# Substitutions in a nanobody against a DUF7609 domain-containing protein

The target is a DUF7609 domain-containing protein, or possibly one domain of it.

Target sequence: MTDQLSIAMQMPDDGVQKGSRKQPSSLTSQIAALEIGECCSKIVAVDKDYLSSLSSIKKGLSDGAYSSVKGAKNRNGMAEAEFSIETSHTITANGHIYAMAIIKRLK

Starting nanobody, numbered sequentially along the chain: QVQLQESGGGLVQAGGSLRLSCAASGSTSGLNFMGWYRQAPGKQRELVAVIIDGRILYADSVKGRFTISRDNAKNTVYLQMDSLRPEDTAVYYCNAADLDGSGESYWGQGTQVTVSS

A model of the two together, with the target as the first chain:
Amino acid sequence: MTDQLSIAMQMPDDGVQKGSRKQPSSLTSQIAALEIGECCSKIVAVDKDYLSSLSSIKKGLSDGAYSSVKGAKNRNGMAEAEFSIETSHTITANGHIYAMAIIKRLK
Amino acid sequence: QVQLQESGGGLVQAGGSLRLSCAASGSTSGLNFMGWYRQAPGKQRELVAVIIDGRILYADSVKGRFTISRDNAKNTVYLQMDSLRPEDTAVYYCNAADLDGSGESYWGQGTQVTVSS
């Protein structure tokens, strides 16, 4: 349950994943590919039995996003690039809850 | 630094009603999640009703029978339980958190609800 939406940023299946199966791009790789003004995200479903832990879940997403930005900058010669990281949660019309980190390239 | 005190539980016949209250005290500013979970003997704790960022969620099993509300001035959340059934028998726990804070959630000690046939 909890991991199904973590790949919500996955590419449409246009048929070109190398090898015998698709692999989702890492968050670091997604960040490295952003143009100025573009964003990407990491999204997780939140079990209704753990709703009061949303702040801890969001903090974990933020910490992971920070590490991924650092990895992208180090790996790709992007020392001068700047990114913002924001977290949020949402409750859908059907009552499903998601937490997310949103990463946007600023320069 | 938040304490939660439940009240209003008791014994009631099927078809009856109870009203639970949960008063929050201490460092209560910023609490944007409050509500109830319940646990019957031998079962896992389950959501009953919560107010989260001003939006209300109910378990399917209680929709139409239970109503949650909150008095922000008193930092108190209420659960009106109507048309009670024996399967509603459980310990009802108040739960609260600041979802934008440092990650702590708070639980009351629970209040017993027993619904007899």

All structures and changes in binding described here are computer predictions, not laboratory measurements.

## Phe33Tyr

The Phe33Tyr mutant, altered in the nanobody's CDR1, is predicted to bind worse than the starting design. Phe33 rests against the target's Leu51 and Ser52. Tyrosine adds a hydroxyl that may be hard to accommodate there, but the mutant cannot be placed reliably enough to tell. Phe33 stays.

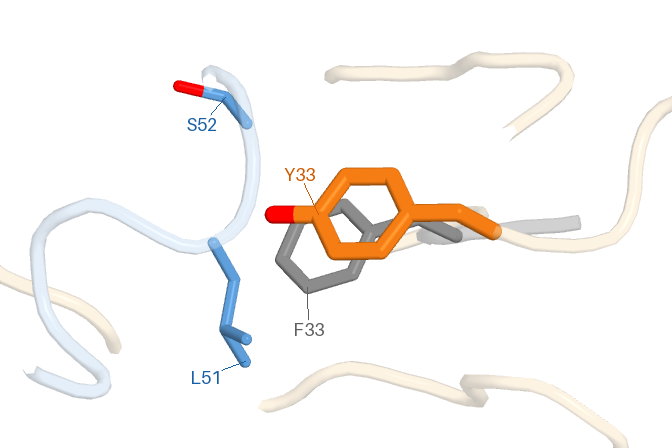
Phe33Tyr, with the old side chain in gray, the new one in orange, and target residues Leu51 and Ser52 in blue. Only one of the repeated predictions is pictured each time, with dashes for its possible hydrogen bonds; the text follows the consensus of the predictions, so the two can differ.

## Asn95Gln and Ala97Gln

With Asn95Gln and Ala97Gln together in CDR3, the modelled interface improves. Asn95 hydrogen-bonds to the target's Ser52; the longer Gln95 lies against that serine and bonds to its backbone. Ala97 merely touches Ser52, whereas Gln97 hydrogen-bonds to the target backbone at Leu51, Ser52, Leu54 and Ser55, and to the Ser55 side chain.

The target passes from a loop into a helix here, and such places often leave backbone groups available to a long, polar side chain. That could explain the gain, though neither substitution is tested alone. Both are carried forward in the best design so far.

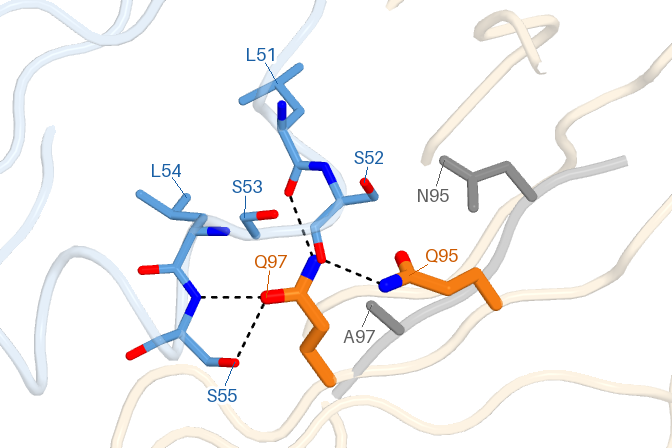
Asn95Gln and Ala97Gln beside the target stretch from Leu51 to Ser55.

## Tyr58Gln and Ser105Gln

Pairing Tyr58Gln in CDR2 with Ser105Gln in CDR3 makes the modelled interface deteriorate sharply. Both original residues only graze the target. Gln58 makes a backbone hydrogen bond to the target's Lys48, and Gln105 bonds to its Ser56 and the backbone of Ser52.

Meanwhile, the binder's Gln97 loses its packing against Ser52, and Glu104 its backbone bond to the target's Ser55. The new bonds may come at the expense of a better CDR3 arrangement. Neither substitution is kept.

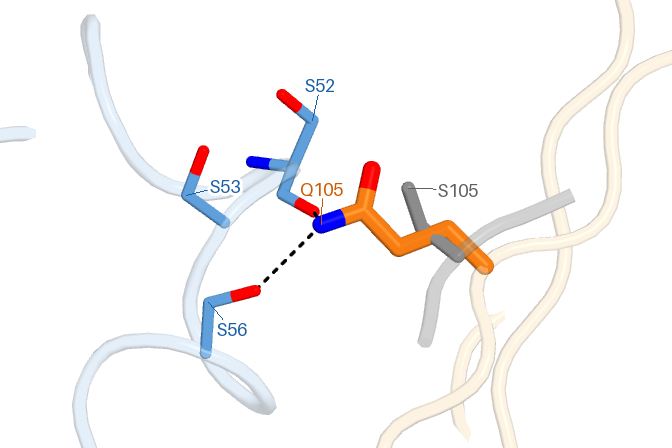
Ser105Gln with target residues Ser52, Ser53 and Ser56.

## Phe33Leu and Asp98Ser

Predicted binding is essentially unchanged by Phe33Leu in CDR1 plus Asp98Ser in CDR3. Phe33 sits against the target's Leu51, while the smaller leucine only brushes Leu51 and Leu54. Position 98 has little contact with the target's Ser55 either way. Gln97's packing against Ser52 and the salt bridge from the binder's Asp100 to the target's Lys58 disappear without evident net cost. The pair is not adopted.

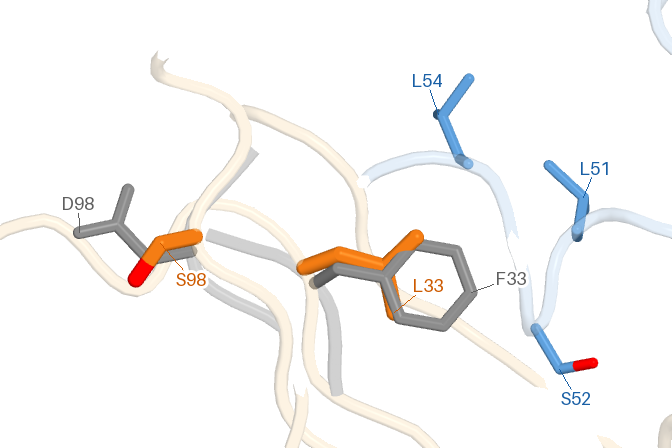
Phe33Leu and Asp98Ser with target residues Leu51, Ser52 and Leu54.

## Leu99Phe

Leu99Phe, in CDR3, is predicted to bind far worse than the best design so far. Leu99 nestles among the target's Leu54, Ser55 and His89, and its backbone hydrogen-bonds to Lys58. A rigid aromatic ring may not fit that space, although the mutant yields no dependable structure to check. Leucine remains.

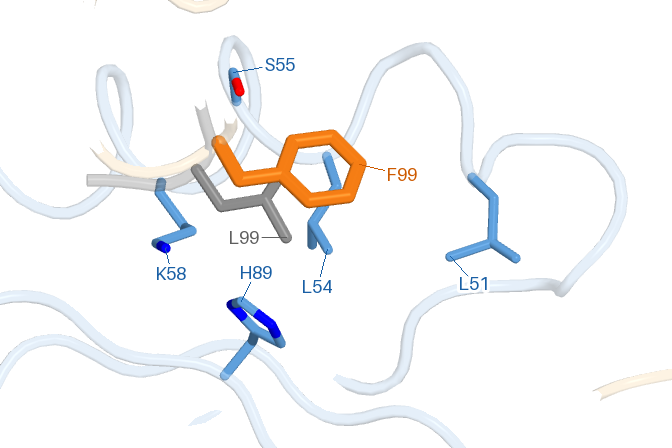
Leu99Phe among target residues Leu51, Leu54, Ser55, Lys58 and His89.

## Gly103Ile

The modelled interface holds about level with Gly103Ile in CDR3. Glycine's backbone hydrogen bond to the target's Ser55 gives way to isoleucine packing against the same residue. The binder's Gln97 loses packing, and Glu104 its bond to Ser55. The new contact may roughly offset these losses, and Gly103 is retained.

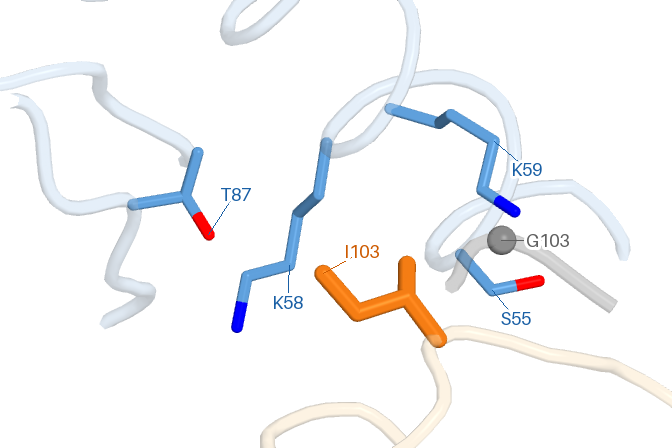
Gly103Ile, with the old binder laid onto the new pose, near target residues Ser55, Lys58, Lys59 and Thr87.

## Ile52Glu

Ile52Glu puts a charge into CDR2, and the mutant is predicted to bind worse. Ile52 makes a hydrophobic contact with Ile91 on a target strand; glutamate instead touches and hydrogen-bonds to nearby His89. The binder's Asp53 loses its own bond to His89, Arg55 loses its bond to the target's Thr92 backbone, and the Asp100 salt bridge breaks.

Extra packing against the target's Leu51 and Leu54 does not compensate. Glutamate seems to compete for a histidine that already has a partner, and it is discarded.

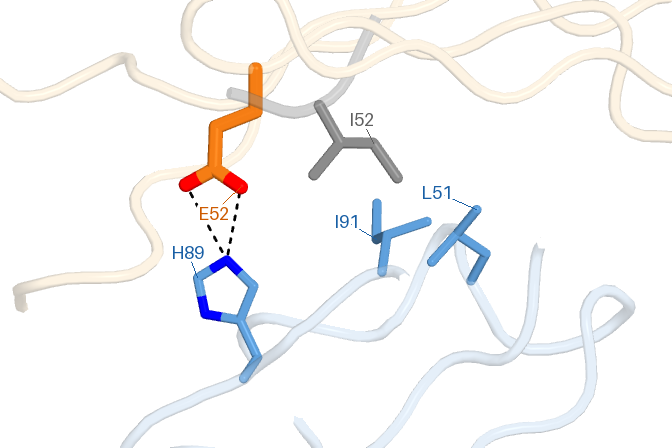
Ile52Glu with target residues Leu51, His89 and Ile91.

## Asp53Met and Leu99Ile

Predicted binding is much worse with Asp53Met in CDR2 and Leu99Ile in CDR3. Methionine gives up aspartate's hydrogen bond to the target's His89 and hardly reaches it. Ile99 preserves leucine's contacts with Leu54, His89 and Lys58, but not Ser55.

The binder's Gln97 and Glu104 also lose bonds to Ser55, although new backbone bonds form elsewhere. Either substitution could be responsible, and both are dropped.

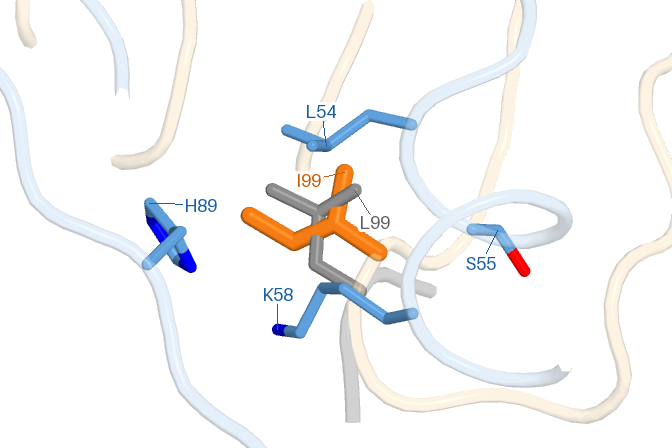
Leu99Ile among target residues Leu54, Ser55, Lys58 and His89.

## Asp98Asn

The CDR3 mutant Asp98Asn is predicted to bind better. Both side chains only skim the target's Ser55, and no contacts change elsewhere, so the contacts do not explain the gain. Removing a negative charge might help, but Asp98Ser also removes it and brings no gain alongside Phe33Leu. Asn98 joins Gln95 and Gln97 in the best design so far.

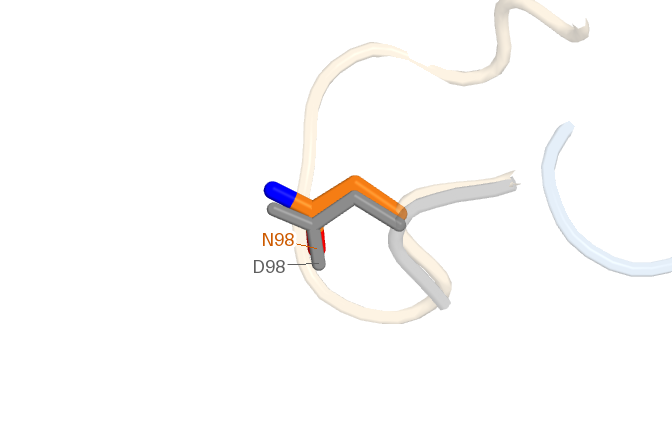
Asp98Asn, with no target residue close enough to be drawn.

## Asp53Asn

With Asp53Asn in CDR2, the modelled interface deteriorates severely. Asp53 hydrogen-bonds to the target's His89, while the mutant's placement is too uncertain to assign contacts. Asparagine has nearly the same shape but no charge, suggesting that the carboxylate matters beside this histidine. Asp53 stays.

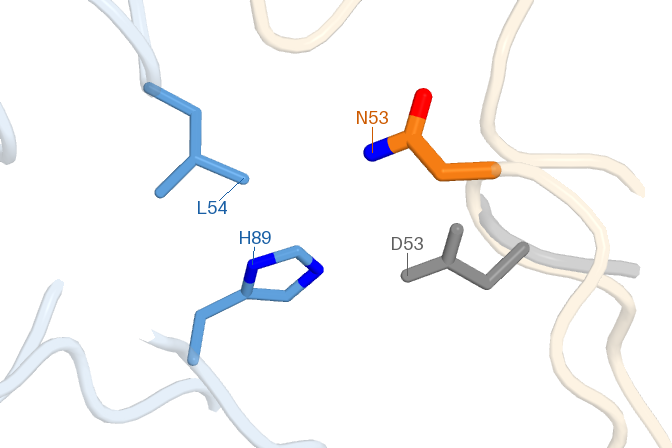
Asp53Asn with target residues Leu54 and His89.

## Ile52Leu

Ile52Leu moves a side-chain branch in CDR2, and the mutant is predicted to bind far worse. Ile52 leans on the target's Ile91; with leucine, no convincing binding arrangement emerges. Since both are hydrophobic and equal in size, shape probably matters here. Isoleucine is kept.

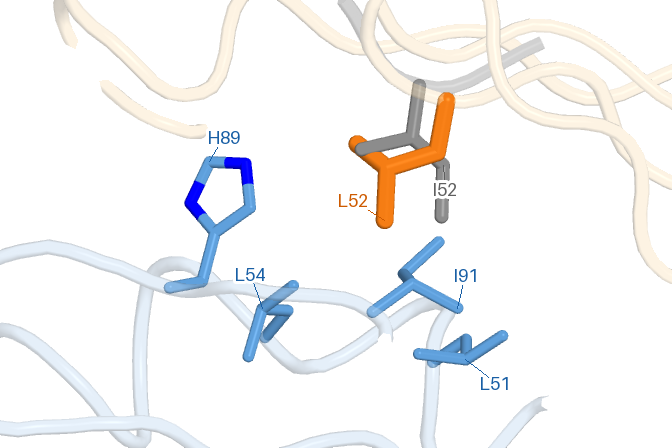
Ile52Leu with target residues Leu51, Leu54, His89 and Ile91.

## Ile52Phe and Gln97Ser

Combining Ile52Phe in CDR2 with Gln97Ser in CDR3 greatly worsens predicted binding. The resulting complex is too uncertain to interpret. Serine is probably too short to reproduce Gln97's bonds along the target backbone, and phenylalanine may fit poorly where Ile52 meets the target's Ile91. Their effects cannot be separated, and neither goes forward.

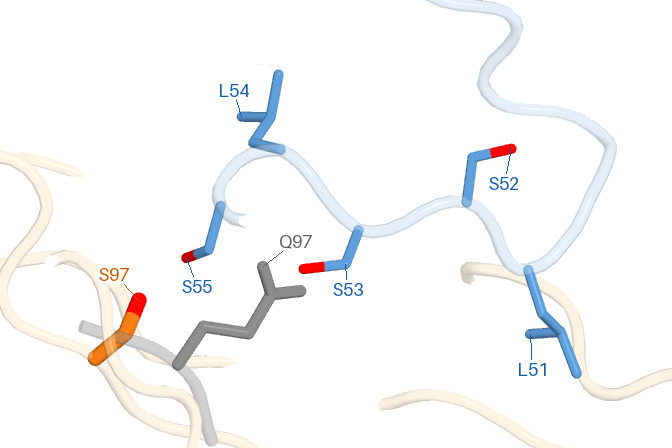
Gln97Ser beside target residues Leu51 through Ser55.

## Ile52Tyr and Gln97Leu

At the same positions, Ile52Tyr with Gln97Leu causes a steep deterioration of the modelled interface. No trustworthy contacts can be read from this mutant. Leucine lacks the amide that Gln97 offers to the target backbone and Ser55, while tyrosine adds bulk where the binder meets Ile91. Either could do the damage, so both original residues stay.

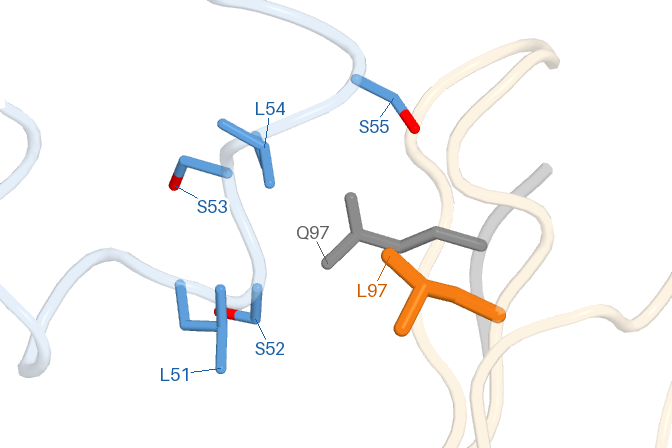
Gln97Leu beside target residues Leu51 through Ser55.

## Leu99Tyr and Ser105Trp

The CDR3 double mutant Leu99Tyr and Ser105Trp is predicted to bind much worse. Large rings replace Leu99, which sits against the target's Leu54, Ser55 and His89, and Ser105, at the fringe of Ser52 and Ser55. Crowding would be consistent with Leu99Phe, but this mutant has no reliable placement to confirm it. The pair is set aside.

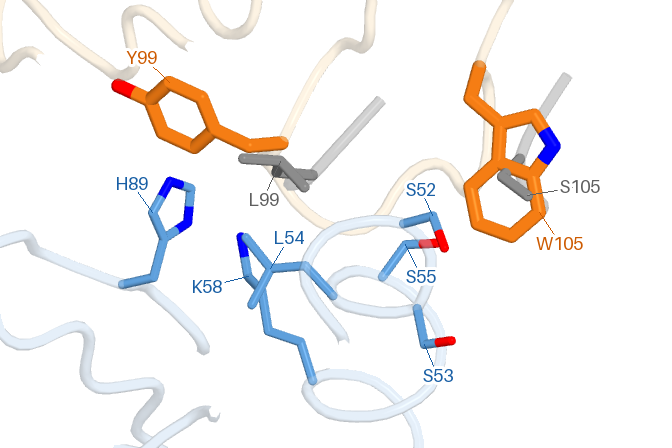
Leu99Tyr and Ser105Trp with target residues Ser52 through Ser55, Lys58 and His89.

## Gly103Leu

Gly103Leu in CDR3 makes the modelled interface deteriorate markedly. In place of glycine's backbone bond to the target's Ser55, leucine contacts Ser56 and Lys59 farther along the helix. The binder's Tyr37 and Gln95 lose their packing against Ser52, and Gln95 loses its bond to that backbone.

Bulk alone is an unlikely cause, since isoleucine is tolerated, albeit before Asn98 is added. Leucine's shape may instead shift the binder away from Ser52. Gly103 remains.

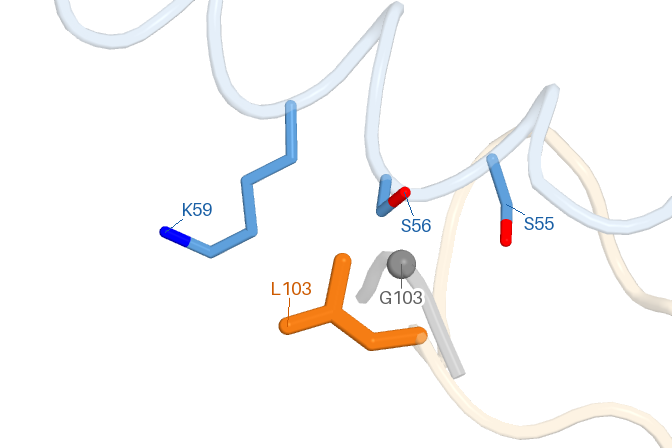
Gly103Leu with target residues Ser55, Ser56 and Lys59.

## Leu99His

Leu99His in CDR3 is predicted to bind far worse. Histidine still touches the target's Leu54 and Ser55, but loses His89 and bonds to Lys58 through its side chain instead of its backbone. The binder's Ile52 picks up contact with His89, while the Asp100 salt bridge and Gln97's packing against Ser52 vanish. A polar ring appears to be a poor replacement for leucine's aliphatic shape, and it is not kept.

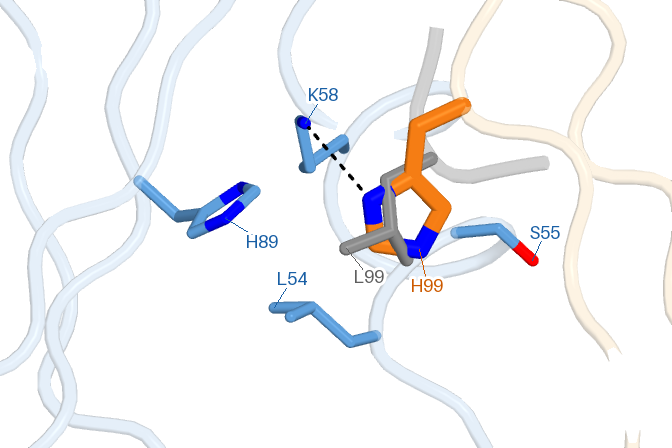
Leu99His among target residues Leu54, Ser55, Lys58 and His89.

## The final design: Asn95Gln, Ala97Gln and Asp98Asn

The best design overall carries Asn95Gln, Ala97Gln and Asp98Asn. It is predicted to bind far better than the starting nanobody, with moderate confidence in its modelled interface.

Final sequence: QVQLQESGGGLVQAGGSLRLSCAASGSTSGLNFMGWYRQAPGKQRELVAVIIDGRILYADSVKGRFTISRDNAKNTVYLQMDSLRPEDTAVYYCQAQNLDGSGESYWGQGTQVTVSS

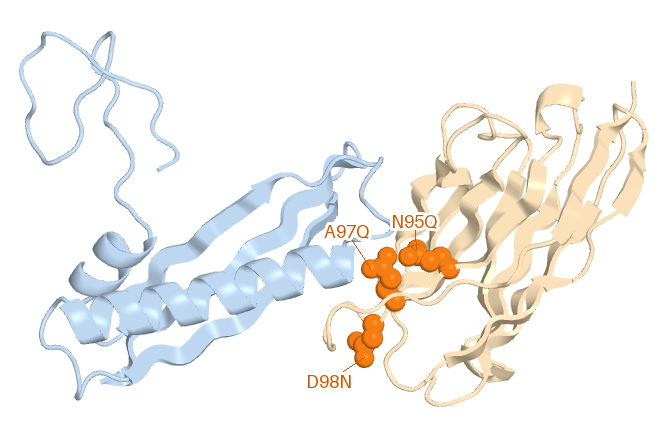
The final complex, with the target in pale blue, the binder in pale orange, and side chains that differ from the start as orange spheres.

## What this target wants from a binder

The predictions favor hydrogen bonding to the target's Leu51 to Ser55 stretch, especially its backbone. Glutamines at binder positions 95 and 97 supply the reach and polarity, supported by framework residues Tyr37 and Trp107 at Ser52 and the backbones of Gly103 and Glu104 at Ser55. Asparagine is preferred to aspartate at 98, for reasons the contacts leave open.

Around that stretch, the predictions favor precise shapes and charges: binder Phe33 against target Leu51, Leu99 against Leu54 and His89, Ile52 and Arg55 against Ile91, and acidic Asp53 beside His89. Asp100 pairs with the target's Lys58, though one mutant loses that bridge without a net penalty.

They disfavor rings at 99, tyrosine at 33, leucine at 103, and the tested replacements of Ile52 and Asp53, even conservative ones. Replacing Gln97 or enlarging Ser105 also fares poorly, although only paired substitutions support that. In these models, a new contact is seldom worth disturbing those already made with the target's Ser52, Ser55 and His89.